Fitting an antibody to a cupin surface of mixed chemistry

The site on this cupin domain-containing protein from Nocardioides posed a problem of mixed chemistry. Nonpolar side chains lay among arginines, histidines and backbone groups, so a binder had to cover greasy surface without stranding polar atoms.

Target sequence: MSAKEDGRVDLTRVAAELVGDLGNHASGRTARTIVHGSGLRTVVMALDTGRELADHKAPGPAVLQVLRGELELRWEGEVAVLREGELIPIPDAIHAVHAQTRCAFMLSVALPSA

Starting antibody Fv: VH: EVQLQQPGPVLVKPGASVRMSCKASGYTFTNYFMNWVKQSHGKSLEWIGIIFPGIGDIKYNQKFKGKATLTVDTSSSTAYMELNSLTSEDSAVYYCTRALSYNSPGFAMGYWGQGTSVTVSS VL: DVVLTQTPLSLPVNIGDQASISCKSTKSLNFFGFGNLLDWYLQKPGQSPQLLIYLASNRASGVPDRFSGSGSGTDFTLKISRVEAEDLGVYYCFQSLINKTFGSGTKLEIK

Modelled complex:
Amino acid sequence: MSAKEDGRVDLTRVAAELVGDLGNHASGRTARTIVHGSGLRTVVMALDTGRELADHKAPGPAVLQVLRGELELRWEGEVAVLREGELIPIPDAIHAVHAQTRCAFMLSVALPSA
Amino acid sequence: EVQLQQPGPVLVKPGASVRMSCKASGYTFTNYFMNWVKQSHGKSLEWIGIIFPGIGDIKYNQKFKGKATLTVDTSSSTAYMELNSLTSEDSAVYYCTRALSYNSPGFAMGYWGQGTSVTVSS
Amino acid sequence: DVVLTQTPLSLPVNIGDQASISCKSTKSLNFFGFGNLLDWYLQKPGQSPQLLIYLASNRASGVPDRFSGSGSGTDFTLKISRVEAEDLGVYYCFQSLINKTFGSGTKLEIK
Repeated sequence: MSAKEDGRVDLTRVAAELVGDLGNHASGRTARTIVHGSGLRTVVMALDTGRELADHKAPGPAVLQVLRGELELRWEGEVAVLREGELIPIPDAIHAVHAQTRCAFMLSVALPSA
Repeated sequence: EVQLQQPGPVLVKPGASVRMSCKASGYTFTNYFMNWVKQSHGKSLEWIGIIFPGIGDIKYNQKFKGKATLTVDTSSSTAYMELNSLTSEDSAVYYCTRALSYNSPGFAMGYWGQGTSVTVSS
Repeated sequence: DVVLTQTPLSLPVNIGDQASISCKSTKSLNFFGFGNLLDWYLQKPGQSPQLLIYLASNRASGVPDRFSGSGSGTDFTLKISRVEAEDLGVYYCFQSLINKTFGSGTKLEIK
């Protein structure tokens, strides 16, 4: 299990579990919420090779950190190729994510309060 | 096999506090978010807050900040909600709910307790 | 800040009719292209709510295939292809993106 009794999360293990579960989901996508605190949500996602998260704007200021594999972040004609250990601020623009390999990444987003 | 057991109805006086339990069984308590939901008689549902028992990560609906306090006891797999400074507006059924899966970005509430009816009466 | 508006508030139907319930959100519920964080619940008389649909279109385990969810972004629909007597109750949409909120409910009444 990826969570310890004192609330620590082993992100390497979560990433591996989510990638390993991809075959059980027709969408080729899996996700797990890691942090759901006041004003912050952190979600780890995995995508099968060639799958994408289609063009959308982030619901708040966000960063993407690659935990496993390789992906592209695309926005407004720009392309950033990201590998394990790299982090990029998500642009305040319509963007898409495309999996170059089976990959896992963490999204941390500041969500507006009411 | 997943069960969330809540106590039966309670009658309390205005100004008092009440603490209600939600005893979980049939799953690993620390791996799933637990929500609390209020339903006043004849009215819609209101989300009160959410707690992740594994790390104690808590978020409250702003309406219930200062009114509700969420805690857990991981050794007994029990979630608690305390309501303070009770008024007649706190009379409602209160549900604990567990998320359907920990492999989702959403918090669809797949499992519901039977609810605890709280009546605030002088 | 997210408000969910359900229509209609009351829906009288005959057994065997198709029923359709709308839920409109003031903000998009799409989460980074993964899916829409909108769920549907049914509360039968005297019972706790039960999950019907999650992520806008996925049926929960044990939910009959006459229930279907559709929509994206801000506009969502729950359909019942052939209403049965056991479908009586109040239907709620719910969003879990920002400050988790329920719609006001739609009462399905059987005649």

All structures and binding changes described here were computational predictions, and none was observed experimentally. Binder residues carry HC or LC for heavy or light chain, numbered sequentially along each; unprefixed residues belong to the target. Each candidate was built on, and compared with, the best design so far, called the template.

The first candidate combined HC I58->Q with LC F31->E, F34->I and I98->L. HC I58 had grazed H36, LC F31 had lain against R41, V43 and M45, LC F34 against R29, T30, A31 and M45, and LC I98 against P112. Predicted binding was far weaker. No reliable pose emerged, perhaps because a charge and a smaller side chain replaced rings covering nonpolar surface.

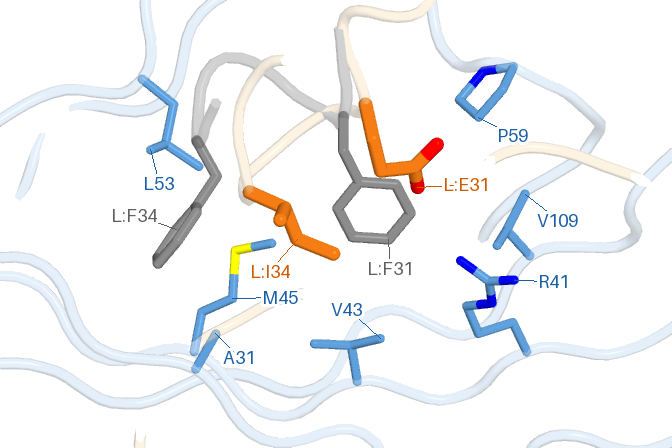
LC F34->I and F31->E overlaid on the earlier pose near A31, R41, V43 and M45, with old side chains gray, new ones orange and target residues blue. In every panel, a dashed line is a polar contact in that particular model; the text follows the consensus of the predictions, so the two can differ.

Next came HC N31->H, HC N103->R and LC I98->K, at residues that had respectively touched M1, hydrogen-bonded to R32 and touched P112. Together they were predicted to diminish binding sharply. The complex could not be placed with confidence; repulsion between the new arginine and R32 was one possibility.

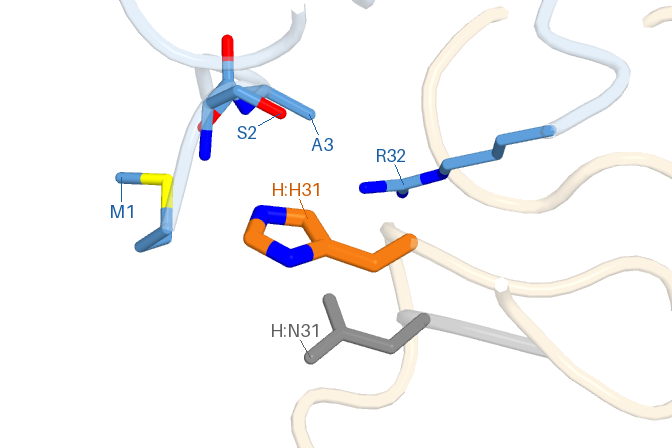
HC N31->H near M1 and R32.

HC F33->Q, HC K59->L and LC L37->N were then tested together. Both HC residues had rested on H36, the phenylalanine also on T33, while LC L37 had brushed R41. Predicted binding fell steeply, leaving no dependable pose. Disturbing two neighbors of H36 at once may have been costly.

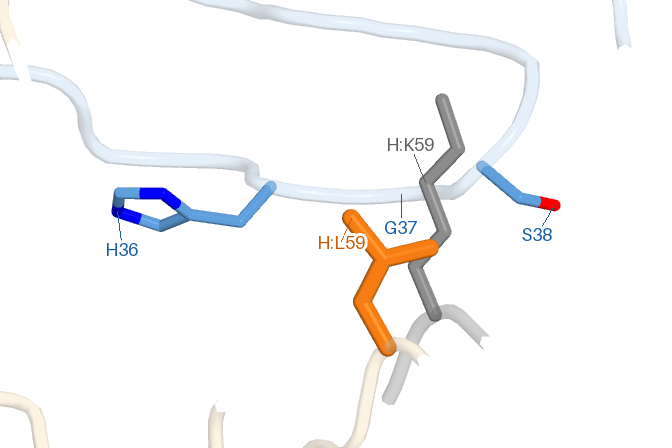
HC K59->L beside H36, G37 and S38.

Another candidate joined HC F107->W to LC S96->N and N99->Q. HC F107 had contacted T33, H36 and R41, the LC S96 backbone had bonded to R41, and LC N99 had touched A114. The model predicted much weaker binding and gave no settled pose. All the replacements were larger, so crowding was plausible.

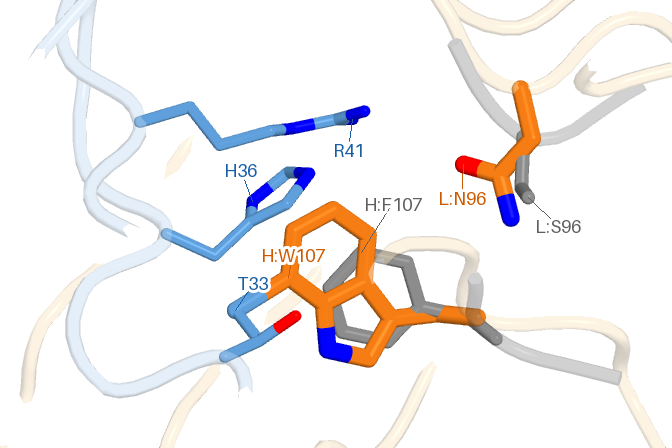
HC F107->W and LC S96->N near T33, H36 and R41.

HC Y102->K, made alone, replaced a ring that lay against M1 and R32. It was predicted to diminish binding greatly. No trustworthy pose remained, but a cation beside R32, with no compensating acid added, was a likely liability.

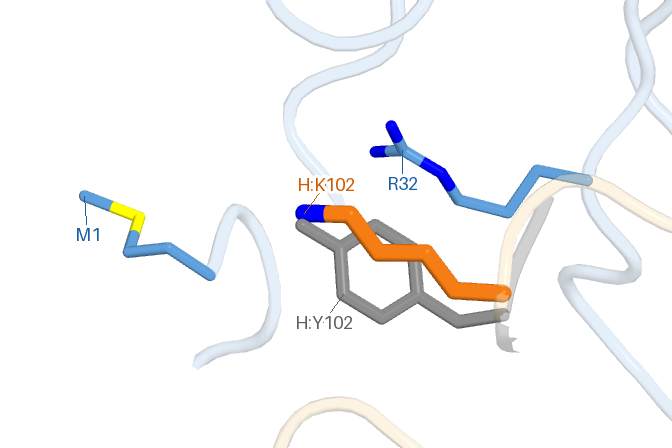
HC Y102->K near M1 and R32.

LC N30->D altered a residue that only skimmed H56. This edit was predicted to boost binding, and the candidate became the template. The aspartate also only skimmed H56, so the contacts did not explain the gain, although a negative charge may have suited this arginine-bearing surface.

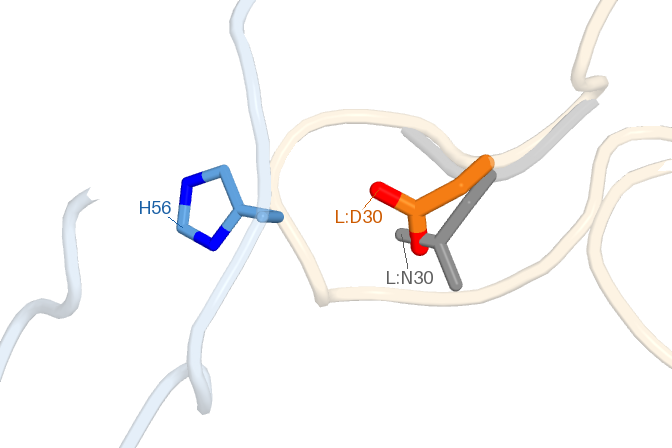
LC N30->D beside H56.

The next candidate carried HC D57->L, HC Y102->I and the reversion LC D30->N. HC D57 had been marginally in contact with H36 and G37, HC Y102 with M1 and R32 more fully, and LC D30 faintly with H56. Predicted binding was much weaker, with no credible pose. Losing the ring and both acids could each have contributed.

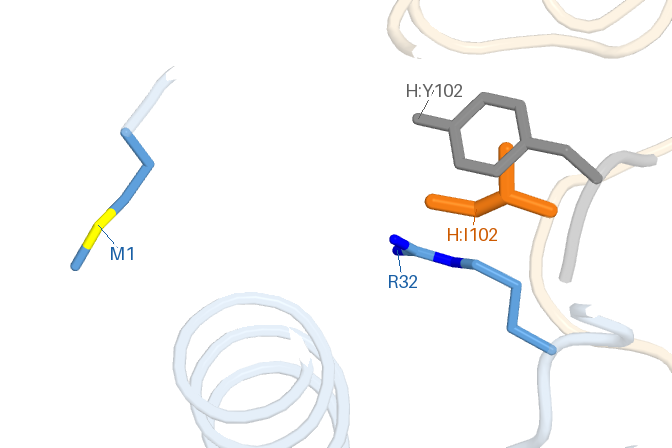
HC Y102->I near M1 and R32.

HC I50->T was combined with LC F34->E and L97->F. HC I50 had grazed H36, LC F34 had covered a patch including A31, M45 and L53, and LC L97 had touched P59 while its backbone bonded to R41. The set was predicted to diminish binding severely. The pose was uncertain, but a carboxylate seemed ill suited to that nonpolar patch.

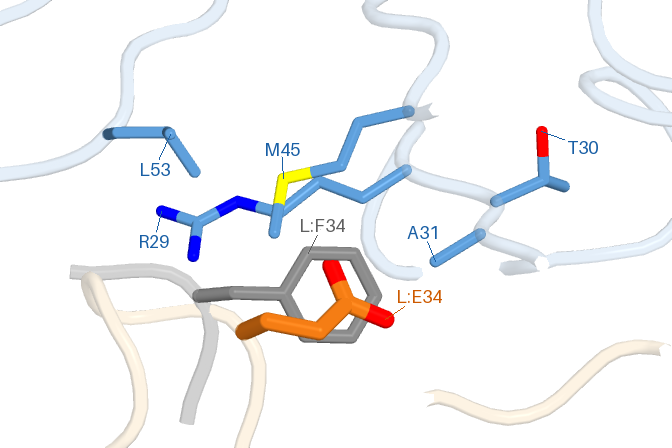
LC F34->E near A31, M45 and L53.

HC D57->G, at the edge of H36, accompanied LC F31->S, F32->L and G33->L. LC F31 had covered V43, M45 and V109, LC F32 had nestled among H56, P59, A62 and L107, and the LC G33 backbone had bonded to R29. Predicted binding dropped heavily, and no pose was convincing. Removing two rings and a flexible glycine probably spoiled this loop's fit.

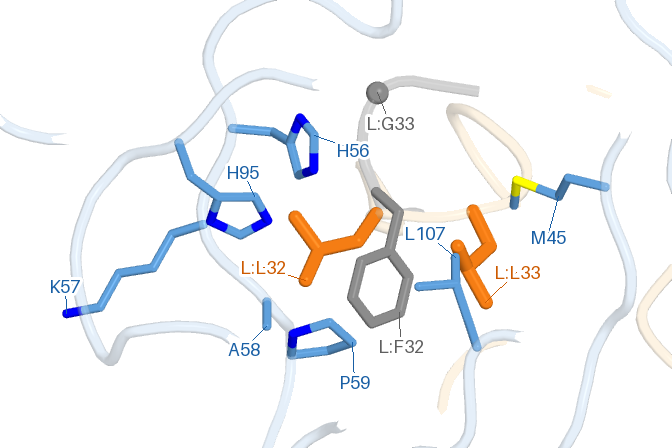
LC F32->L and G33->L overlaid on the earlier pose near M45, H56, P59 and L107.

HC I55->V, HC Y102->F and LC F32->W were conservative edits, at residues touching G7, M1 and R32, and the hollow by L107, respectively. Binding was predicted to be far weaker. Without a reliable pose the cause stayed open, though tryptophan may have overfilled the hollow.

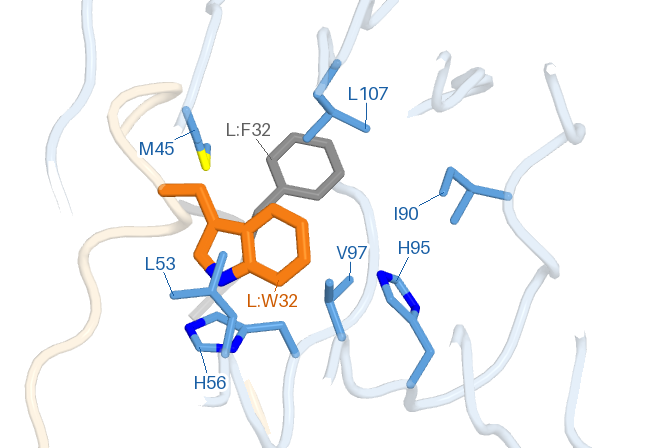
LC F32->W among M45, H56, I90 and L107.

HC F33->H, G54->K and N103->D were then made with LC K100->Y. HC F33 had rested on H36, HC G54 had brushed K4, HC N103 had bonded to R32, and LC K100 had bonded to H36 while lying near the like-charged R41. Predicted binding was stronger, and this became the template. HC H33 kept the H36 contact and bonded to the T33 backbone, HC K54 brushed R8, and HC D103 bonded to H25, albeit near the acidic D21. LC Y100 hydrogen-bonded to R41. Trading repulsion for that bond was an attractive explanation, but no edit was isolated.

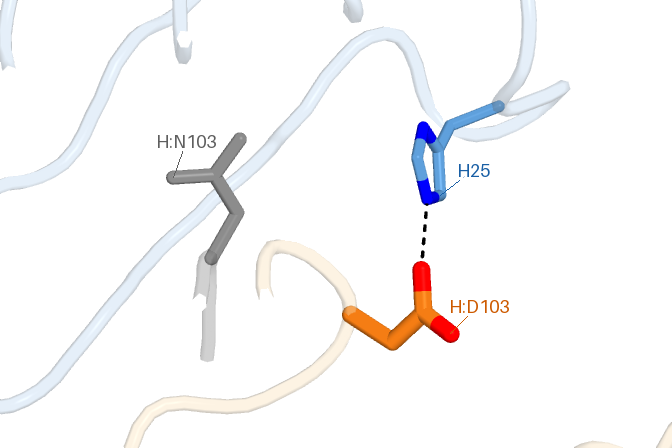
HC N103->D near H25, with the old binder overlaid on the new pose.

LC L97->W enlarged a residue whose backbone bonded to R41. It was predicted to diminish binding. The tryptophan kept that bond and reached P59, but LC F31 lost P59 and V109, and HC Y102 lost D21. The bulky ring had apparently displaced a more useful neighbor.

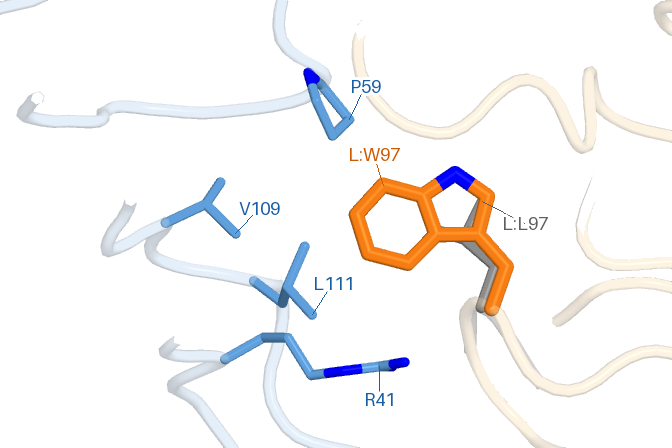
LC L97->W near R41, P59 and V109.

HC D57->L and LC D30->N returned, this time with HC Y102->K. HC D57 had been touching V35 and bonding to the H36 backbone, HC Y102 had engaged E17, L18, D21, A31 and R32, and LC D30 had skimmed H56 and K57. Predicted binding was essentially unchanged, and the template stayed. The leucine hardly reached H36, and the lysine sat near R32. However, HC D103 formed a salt bridge with R32 and the HC S104 backbone bonded to T33, possibly offsetting the losses.

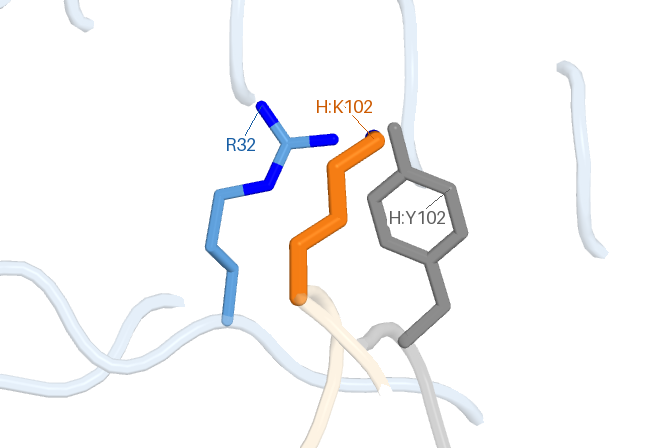
HC Y102->K beside R32, with the old binder overlaid on the new pose.

HC Y102->K was also tried with HC I55->P and F107->D. The tyrosine had the same contacts around R32, HC I55 had touched G7 and V9, and HC F107 had lain against T33, H36 and R41. The combination was predicted to boost binding and became the template. HC P55 met E5, HC D107 hydrogen-bonded to H36, and the HC D103 salt bridge and HC S104 bonds appeared again. The neighboring acid may explain why a lysine so damaging earlier was now tolerated. Since those same bonds had accompanied no net gain before, the proline, the new aspartate or the retained HC D57 and LC D30 probably mattered.

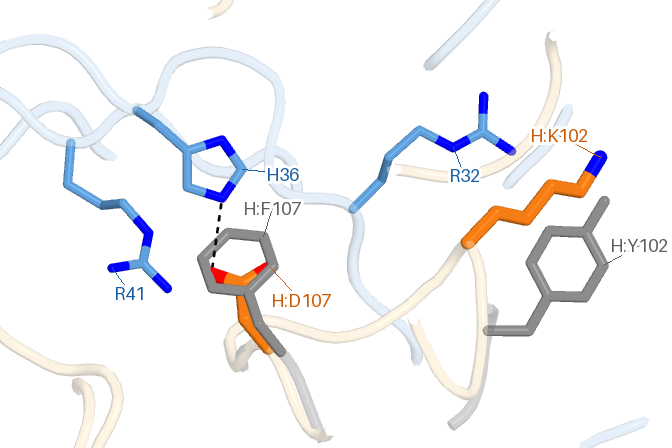
HC Y102->K and F107->D near R32, H36 and R41, with the old binder overlaid on the new pose.

LC K27->R changed a residue just within reach of P112. Predicted binding held level, and the edit was not kept. Arginine bonded to the P59 backbone, but such a peripheral bond may have offered little over one to water.

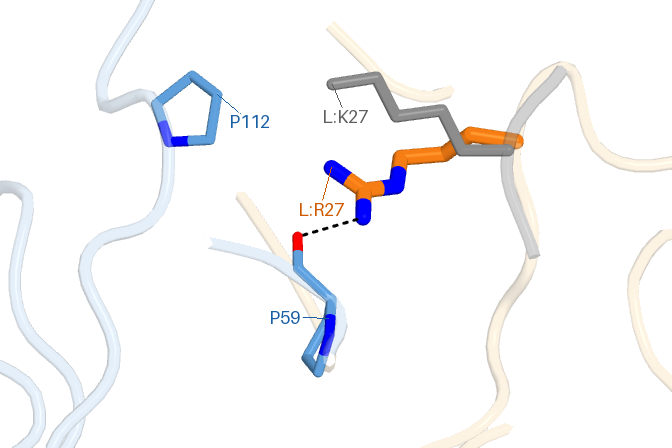
LC K27->R near P59 and P112.

HC P55->R, P105->T and D107->H were combined with LC Y100->W. HC P55 had touched E5, HC P105 had touched A31 with backbone bonds to T33 and R41, HC D107 had bonded to H36, and LC Y100 to R41. Predicted binding was far weaker. HC R55 reached G7 and the I34 backbone, but HC T105 kept only the R41 bond, and HC H107 and LC W100 merely leaned on H36. HC D57 lost its bond to the H36 backbone, and HC K59 approached R41. Erosion of this polar network was the likely cause.

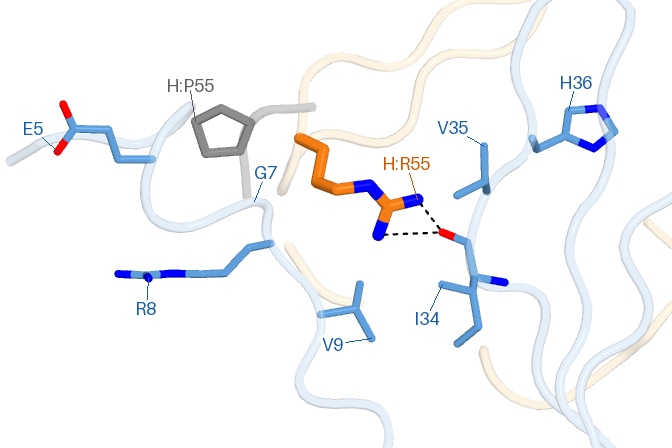
HC P55->R near E5, G7 and I34.

HC K102->R replaced the lysine lying near R32. Predicted binding was about the same, so the template stood. The arginine formed a salt bridge with E17 and lay against R32, where continuing repulsion perhaps cancelled the benefit.

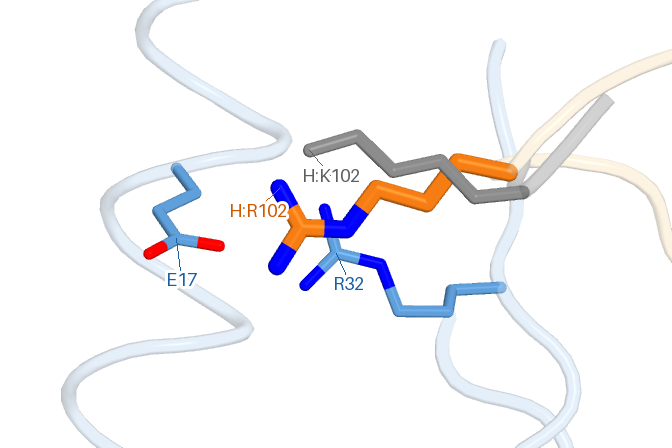
HC K102->R near E17 and R32.

The best design therefore carried HC F33->H, G54->K, I55->P, Y102->K, N103->D and F107->D, with LC N30->D and K100->Y. Its interface was modelled confidently, and its predicted binding was far stronger than that of the starting antibody.

Final design: VH: EVQLQQPGPVLVKPGASVRMSCKASGYTFTNYHMNWVKQSHGKSLEWIGIIFPKPGDIKYNQKFKGKATLTVDTSSSTAYMELNSLTSEDSAVYYCTRALSKDSPGDAMGYWGQGTSVTVSS VL: DVVLTQTPLSLPVNIGDQASISCKSTKSLDFFGFGNLLDWYLQKPGQSPQLLIYLASNRASGVPDRFSGSGSGTDFTLKISRVEAEDLGVYYCFQSLINYTFGSGTKLEIK

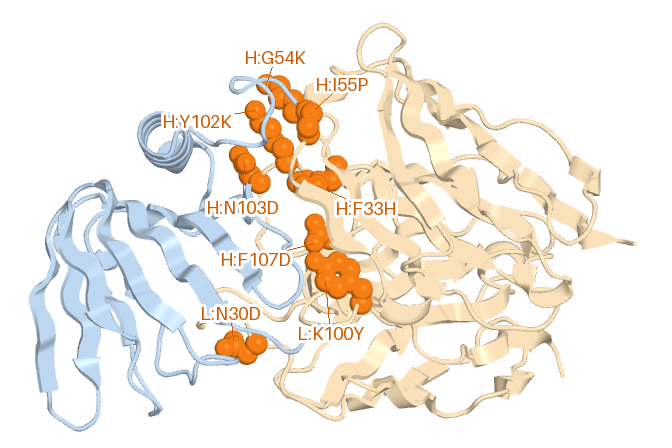
The final complex, with the target pale blue, the binder pale orange and side chains differing from the start as orange spheres.

The predictions favored phenylalanines at LC 31, 32 and 34 over the nonpolar surface around V43, M45, L53, P59, L107 and V109, although these were only ever edited in combination. Around H36 and R41 they favored hydrogen-bonding side chains, namely HC D57, HC D107 and LC Y100, with HC H33 alongside. R32 was suited by an acid at HC 103, while the backbone of HC S104 and P105 secured A31 and T33. They disfavored tryptophan at LC 97, lysine at HC 102 without the neighboring acid, and combinations that shrank, charged or enlarged the LC phenylalanines or stripped hydrogen bonds from H36 and R41. An added bond or salt bridge did not by itself ensure stronger predicted binding.